Researcher: The target is a STAS/SEC14 domain-containing protein from Hymenobacteraceae: MLTKAKELHSEDYVNIWFHEDTNTLEMEWLDYVSSYRFKPTLEQALELAVQQNARYWLANRVQMRELSDQDRKWVTDTWLPKFLEHNFKKLAVVEPANALHRVFEDQLLHNTNGTPVEIKCFQKRSEAMDWIVEDFEL

The starting nanobody, numbered sequentially along its chain, is: QVQLVESGGGLVQPGGSLRLSCAASGFDISDYWMNWYRQVPGQGLEWVTSIYRSGRTNYADSVKGRFTVSRDNPKSTVSLQMNSLKPEDTGVYYCMALYVGKPGVDHWGQGTQVTVSS

Backbone model:
């Protein structure tokens, strides 16, 4: 259907959406996910985003349990460099508040310093969506 | 009960103007991105324009410069000013509200007919 958001992929632990009007790939994490599933799913989502020519990435982790230190490190060391090879403008991360939120945000910012990609973390999806469209015309 | 009701459609000559209105009830549009879609005879639904919570907008290339979307959250209304209308703009225009808190939550109106014809 020609809806605003197109569901590209669905599993019991994640939905992957593409928002045509904002050119945004959204990963809606629904539950705990093992590293075995998390890593390949995040790589698949990047492939889907590239196929859609997405310019924005929304990591919606509101319902997701906290990532392990090992998975956070894999994101910054392995996945993020691949992400940066493409033409994204913004990476928005939505997480419930906790102490590890700041550490992960700092790691992301450190690894993207000097790149054209803006990265920001939020506690609410609505805030991330507002931020993504800030570049749009009045 | 959630409802969107479009109005303002009608018959107009090429080059004319129309102003559509979308009245929302049963929910707070301030938590929604508001959208116009159109159904052209013999084609699927086509996205026309979006207006975001900040008032920022996006338009399909086919309507840029001719159509202007606006929202009035206190009055729970969205408007679409359509200028320089062409026969290709003929269709049923739908208002759609997309919730910003969770993907896949939307509300659709029943539509209003716009006919651009000599």
């Amino acid at each position: 259907m020609l809806t605003k958001a197109k569901e590209l992929h669905s599993e019991d632990y994640v939905n992957i959406w593409f928002h045509e009007d904002t050119n945004t790939l959204e990963m809606e994490w629904l539950d705990y996910v093992s590293s075995y599933r998390f890593k390949p799913t995040l790589e698949q989502a990047l492939e889907l985003a590239v196929q859609q020519n997405a310019r924005y990435w929304l990591a919606n982790r509101v319902q997701m349990r906290e990532l392990s230190d090992q998975d956070r490190k894999w994101v910054t060391d392995t996945w993020l460099p691949k992400f940066l090879e493409h033409n994204f403008k913004k990476l928005a991360v939505v997480e419930p508040a906790n102490a590890l939120h700041r550490v992960f945000e700092d790691q992301l910012l450190h690894n993207t310093n000097g790149t054209p990609v803006e990265i920001k973390c939020f506690q609410k999806r609505s805030e991330a969506m507002d931020w993504i469209v800030e570049d749009f015309e009045l | 009960q959630v409802q969107l009701v479009e109005s303002g459609g009608g018959l107009v000559q090429p080059g004319g103007s129309l102003r559509l209105s979308c009245a929302a009830s049963g929910f707070d549009i301030s938590d929604y991105w508001m959208n116009w879609y159109r159904q052209v005879p013999g084609q699927g639904l086509e996205w026309v324009t979006s207006i975001y919570r900040s008032g920022r907008t996006n338009y399909a290339d086919s309507v840029k410069g001719r159509f202007t979307v606006s929202r009035d959250n206190p009055k729970s209304t969205v408007s679409l000013q359509m200028n320089s209308l062409k026969p290709e703009d003929t269709g049923v225009y739908y208002c759609m509200a997309l919730y910003v808190g969770k993907p896949g939550v939307d509300h659709w109106g029943q539509g209003t007919q716009v006919t651009v014809s000599s």

Modeller: All structures and binding outcomes here are computed predictions, so experiments might show something different.

Researcher: Take Y52F+L98R. Binder Tyr52 in CDR2 rests against target Thr22, Val133 and Phe136, while Leu98 in CDR3 grazes target Lys4. Which is predicted to bind more tightly, variant or start?

Modeller: The variant, which becomes the best design so far. Phe52 keeps those partners and adds target Asp21, with which Arg98 forms a salt bridge. Binder Tyr37 and Trp47 also reach target Glu20. Pairing a positive charge with this acidic loop probably helps, though neither change is isolated.

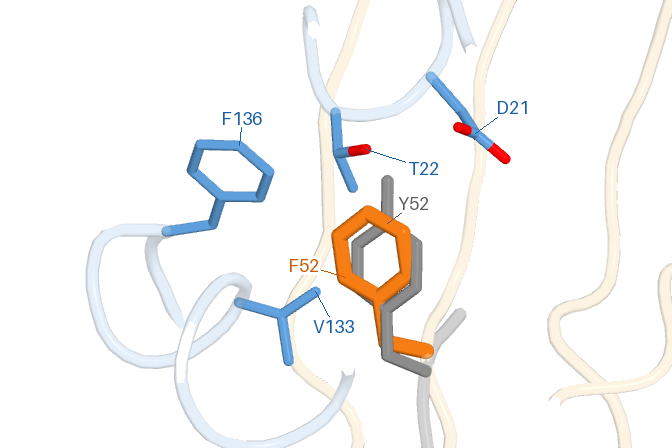
Y52F with target Asp21, Thr22, Val133 and Phe136, showing the old side chain gray, the new orange and the target blue. Each close-up shows one of several predicted models, with close polar atoms joined by dashes; a bond that most other predictions lack is treated as absent in the text.

Researcher: Binder Ser50 and Gly101 only brush target Asp21 and Arg125, respectively. Would S50V+G101V likely compromise the hold?

Modeller: Unlikely; the predicted hold tightens, and both changes carry forward. Val50 settles against target Asp21, which gains a hydrogen bond from binder Asn35. Val101 remains peripheral, and binder Lys102 loses its salt bridge to target Glu28. A snugger fit around the acidic loop may outweigh that loss.

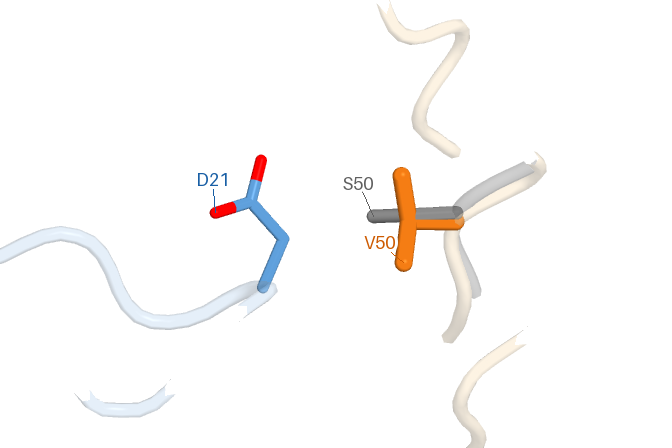
S50V beside target Asp21.

Researcher: Pro103 in CDR3 nestles against target Trp17, Glu26, Glu28 and Arg125. Does P103G leave affinity intact?

Modeller: No, predicted affinity drops, so proline stays. Glycine makes no lasting contact. The ring probably both fills this site and stiffens the binder's loop.

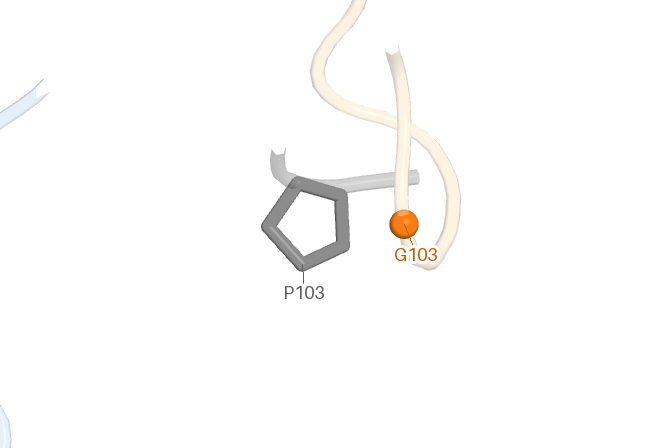
P103G, with the old binder laid onto the new pose.

Researcher: Binder Asn35 in CDR1 hydrogen-bonds to target Asp21. Arg56 in CDR2 lies along the target's tail, from Val133 to Leu138, bonding to the Phe136 backbone. Good or bad for binding: N35K+R56K?

Modeller: Very bad, as modelled. Lys35 makes a salt bridge with target Asp21, but Lys56 reaches only target Glu134 and Leu138, and binder Tyr37 and Trp47 release target Glu20. The new charge pair apparently cannot compensate.

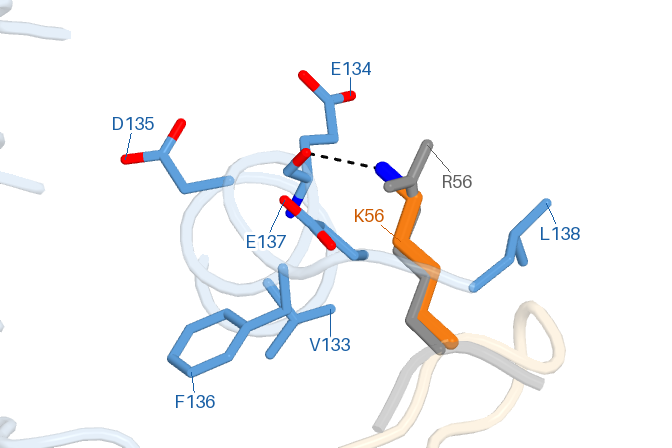
R56K with target residues Val133 through Leu138.

Researcher: Gly55 in CDR2 skims target Leu138. Is binding lost with G55Y?

Modeller: No, predicted binding is preserved, but without a gain glycine stays. Tyrosine also just skims that leucine, so its ring seems to find little to cover.

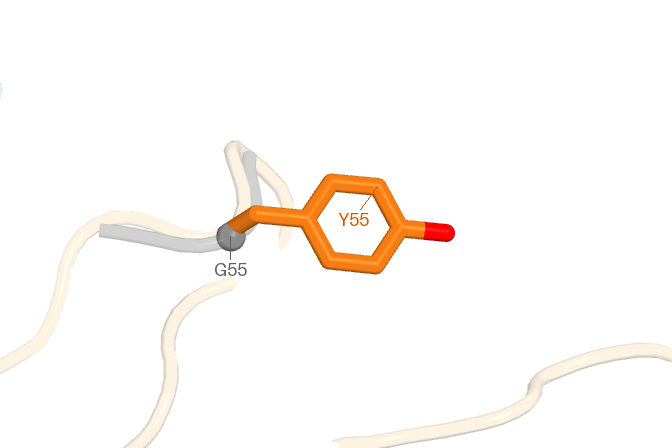
The binder's G55Y change.

Researcher: R56Y replaces the binder arginine that lines the target's tail. Which binds more tightly, this variant or the best design so far?

Modeller: Neither; the predictions look equivalent, and arginine stays. Tyr56 contacts only target Glu137, but binder Arg98 gains target His19 and binder Trp108 gains target Thr3, possibly offsetting the loss.

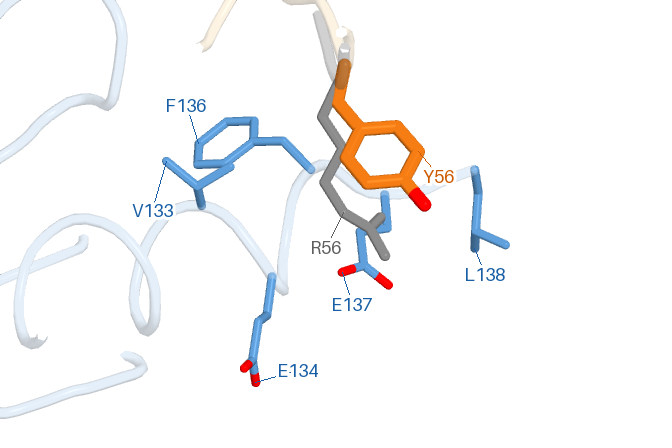
R56Y with target Val133, Glu134, Phe136, Glu137 and Leu138.

Researcher: Asn58 in CDR2 hydrogen-bonds to the target's Asp21 backbone and leans on its Phe136. Would N58D likely compromise the hold?

Modeller: Yes, severely in the prediction. Asp58 loses that bond and hardly reaches target Phe136 and Glu137, while binder Trp33 and Asn35 let go of target Asp21. Aspartate's side chain cannot donate the hydrogen bond, and nearby target acids probably repel it.

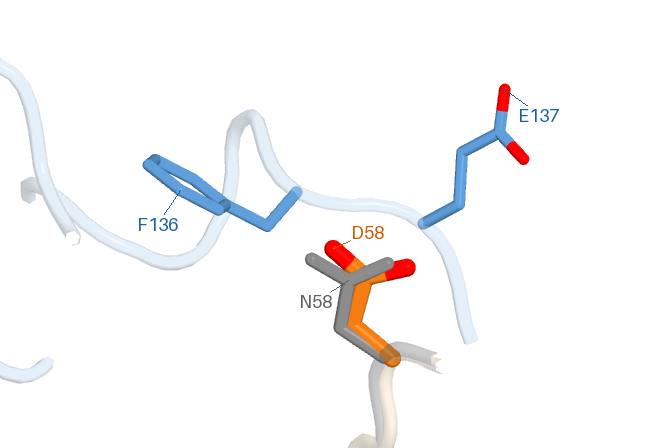
N58D near target Phe136 and Glu137, with the old binder laid onto the new pose.

Researcher: In CDR3, Gly104 grazes target Lys4 and Trp17, and Asp106 has no steady partner. Does G104W+D106Q leave affinity intact?

Modeller: No, computed affinity drops sharply. Gln106 rests on target Lys4, which Trp104 only brushes, and binder Pro103 loses target Trp17. Packing at the acidic loop also thins. Replacing glycine with a bulky residue may distort CDR3, though either change could be responsible.

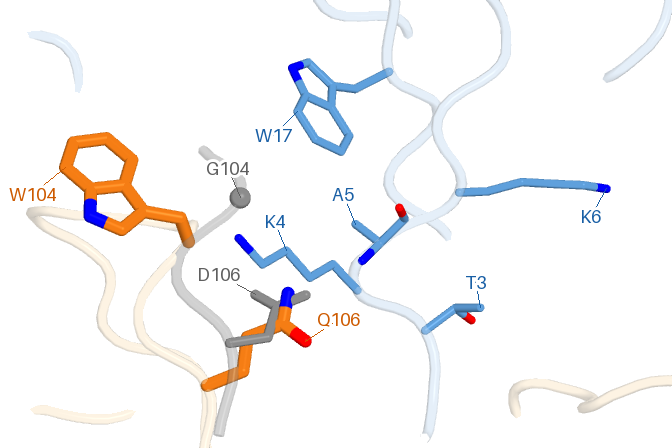
G104W+D106Q with target Thr3 through Lys6 and Trp17.

Researcher: Binder Phe52 covers target Thr22, Val133 and Phe136, and binder Pro103 occupies the site by target Trp17. Good or bad: F52I+P103L?

Modeller: Predicted to be very bad. No reliable bound arrangement emerges, so there are no new contacts to read. Both replacements are hydrophobic, which suggests shape matters at one or both sites.

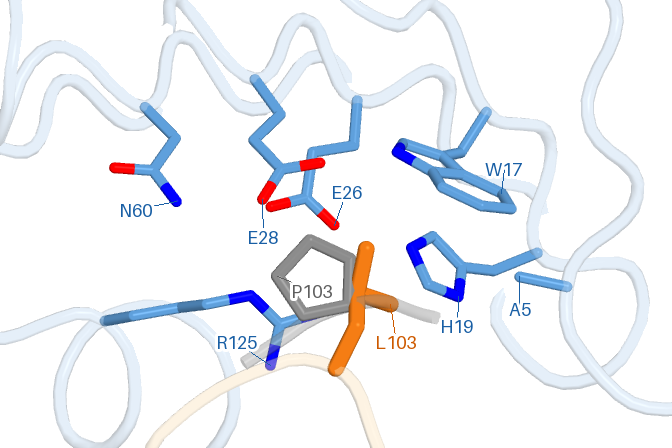
P103L amid target residues including Trp17, Glu26, Glu28 and Arg125.

Researcher: Lys102 in CDR3 makes only glancing contact with target Arg125. Is binding lost with K102Y?

Modeller: No, predicted binding improves, making this the best design so far. Tyr102 touches that arginine just as lightly, while binder Arg98 gains a hydrogen bond to target His19. Removing a positive charge near target Arg125 might help, but the local contacts don't explain the gain.

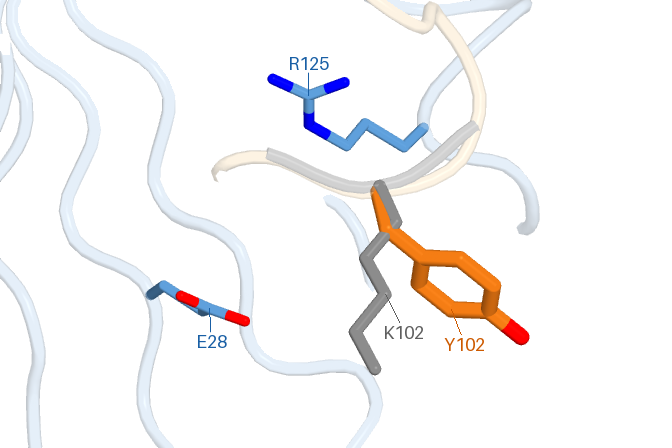
K102Y with target Glu28 and Arg125.

Researcher: R53Q+Y102W replaces that tyrosine and binder Arg53, which forms a salt bridge with target Asp130. Which binds more tightly, this variant or the best design so far?

Modeller: The best design so far, by a wide predicted margin. The variant cannot be placed with confidence. Losing the charge pair or accommodating a larger ring could be the cause.

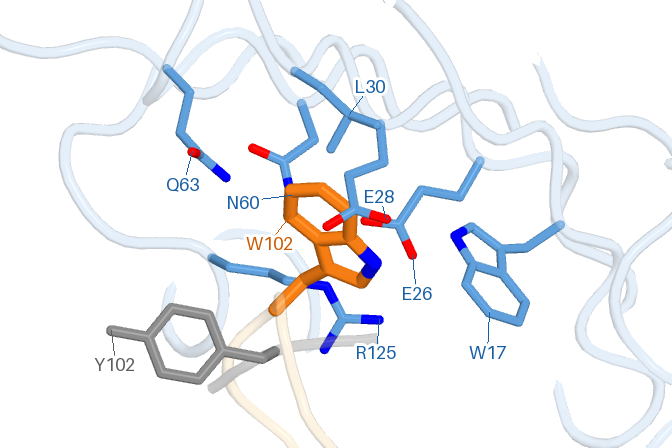
Y102W laid onto the earlier design's pose, near target Trp17, Glu26, Glu28 and Arg125.

Researcher: F52I+G55E changes the binder's ring on target Thr22, Val133 and Phe136, and its glycine near target Leu138. Would that compromise the hold?

Modeller: Yes, the expected hold is far weaker. Ile52 retains only target Val133, Glu55 finds no stable partner, and the binder shifts, its Trp33 and Asn35 leaving target Asp21. Reduced coverage and an added acid near the acidic tail may both contribute.

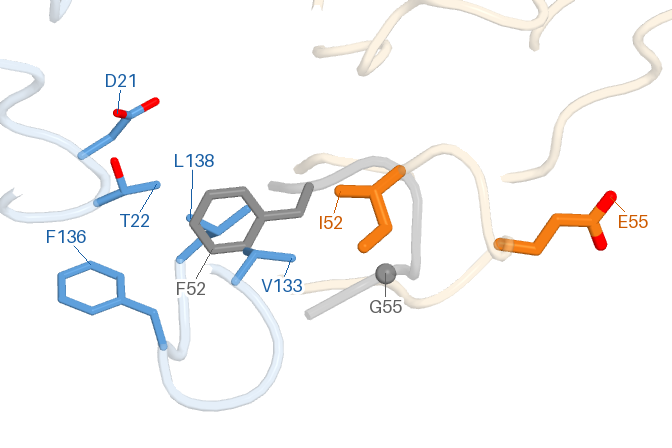
F52I+G55E with target Asp21, Thr22, Val133, Phe136 and Leu138.

Researcher: Neither Met96 nor Asp106 in CDR3 consistently touches the target. Does M96V+D106K leave affinity intact?

Modeller: No, modelled affinity falls steeply, with no dependable placement. Contacts don't explain this; one or both residues may support the shape of CDR3.

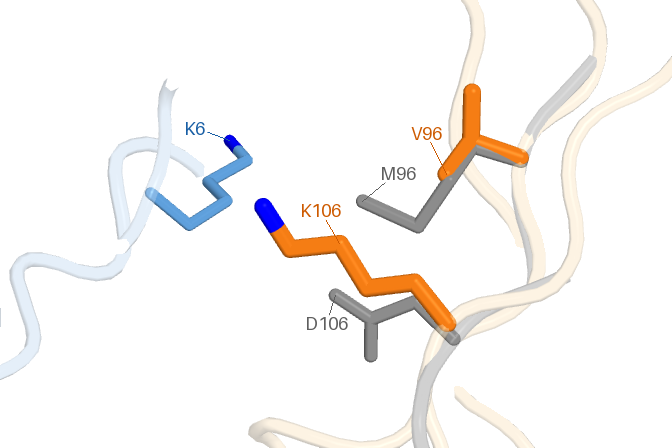
M96V+D106K laid onto the earlier design's pose, near target Lys6.

Researcher: Binder Asn58 links target Asp21 and Phe136, while binder Pro103 meets target Trp17, Glu26, Glu28 and Arg125. Good or bad: N58H+P103E?

Modeller: Very bad, by prediction. His58 keeps asparagine's contacts. Glu103 touches target Trp17 and His19 and pairs with target Arg125, but sits close to target Glu26. That repulsion is a plausible cause, although histidine may share the blame.

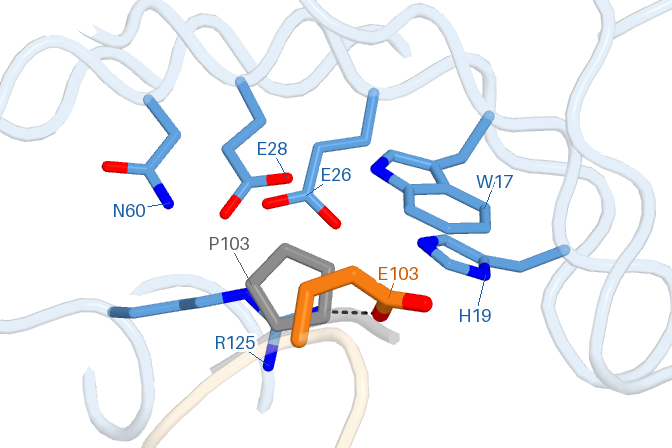
P103E with target Trp17, His19, Glu26, Glu28, Asn60 and Arg125.

Researcher: Binder Val100 rests on target Ser126 and makes a backbone hydrogen bond to target Arg125, which binder Pro103 also touches. Is binding lost with V100A+P103I?

Modeller: Yes, predicted binding declines greatly, and no convincing complex appears. Alanine offers less surface, and branched isoleucine may fit poorly in proline's place.

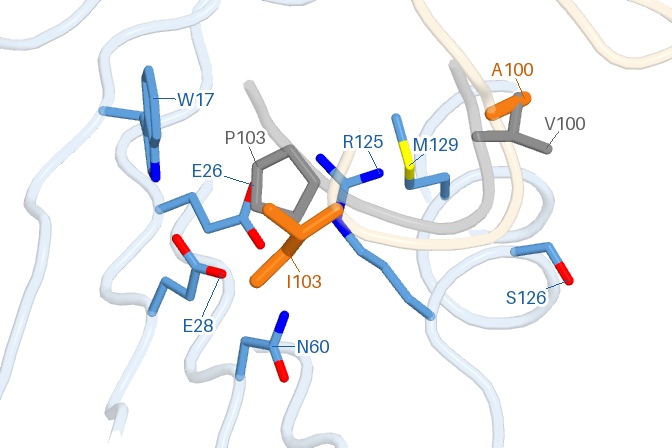
V100A+P103I laid onto the earlier design's pose, near target Trp17, Glu26, Arg125 and Ser126.

Researcher: Binder Asn58 bonds to the target's Asp21 backbone, and binder Arg98 engages target Asp21 and His19. Which binds more tightly, N58R+R98Q or the best design so far?

Modeller: The best design so far is predicted to be much tighter. Arg58 preserves asparagine's contacts, but Gln98 offers just a hydrogen bond to target Asp21. The binder shifts, and its Trp33 and Asn35 lose that aspartate. The missing salt bridge may be what loosens this cluster.

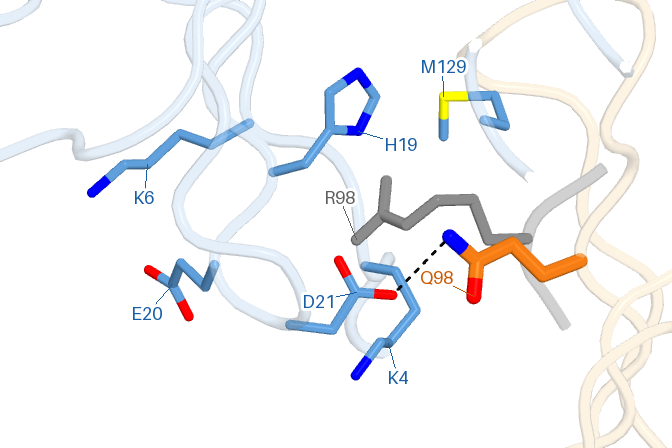
R98Q with target residues including His19, Glu20 and Asp21.

Researcher: Binder Phe52 sits on target Thr22, Val133 and Phe136, and binder Ser54 brushes target Val133 and Leu138. Would F52Y+S54V compromise the hold?

Modeller: Yes, the computed loss is large. Tyr52 lacks the target Thr22 contact, Val54 scarcely reaches target Asp130, and packing around target Glu20 and Asp21 thins. The restored hydroxyl may disturb that loop, but valine's effect cannot be separated.

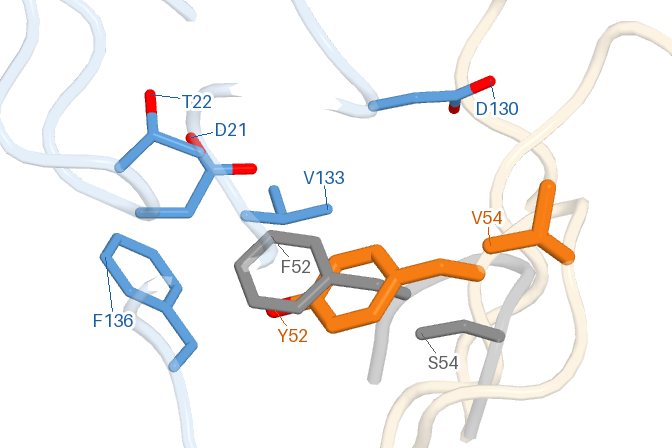
F52Y+S54V with target Asp21, Thr22, Asp130, Val133 and Phe136.

Researcher: Which design is best overall?

Modeller: The one carrying S50V+Y52F+L98R+G101V+K102Y, predicted to bind far better than the start, with a confidently modelled interface: QVQLVESGGGLVQPGGSLRLSCAASGFDISDYWMNWYRQVPGQGLEWVTVIFRSGRTNYADSVKGRFTVSRDNPKSTVSLQMNSLKPEDTGVYYCMARYVVYPGVDHWGQGTQVTVSS

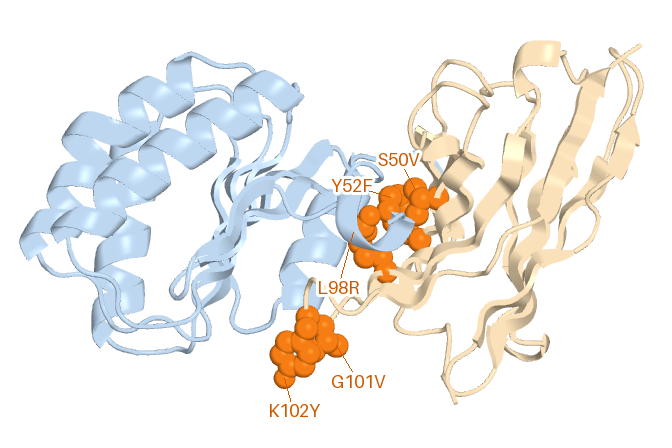
The final complex, target pale blue and binder pale orange, with side chains that differ from the start as orange spheres.

Researcher: What does this target want from a binder?

Modeller: The predictions favor surrounding the target's His19 to Asp21 loop with a positive charge at binder Arg98, hydrogen bonds from binder Asn35, Tyr37 and Asn58, and packing from binder Trp33, Trp47 and Val50. They favor phenylalanine at binder position 52 over target Val133 and Phe136, binder Arg53 opposite target Asp130, and tyrosine and proline at binder positions 102 and 103. Several of these preferences rest on paired changes or contacts alone.

Binder positions 55 and 56 each tolerate tyrosine. The predictions disfavor aspartate at binder position 58 and glycine at 103 and, less certainly, other replacements of that proline, added acids near the target's own, and changes that may reshape CDR3.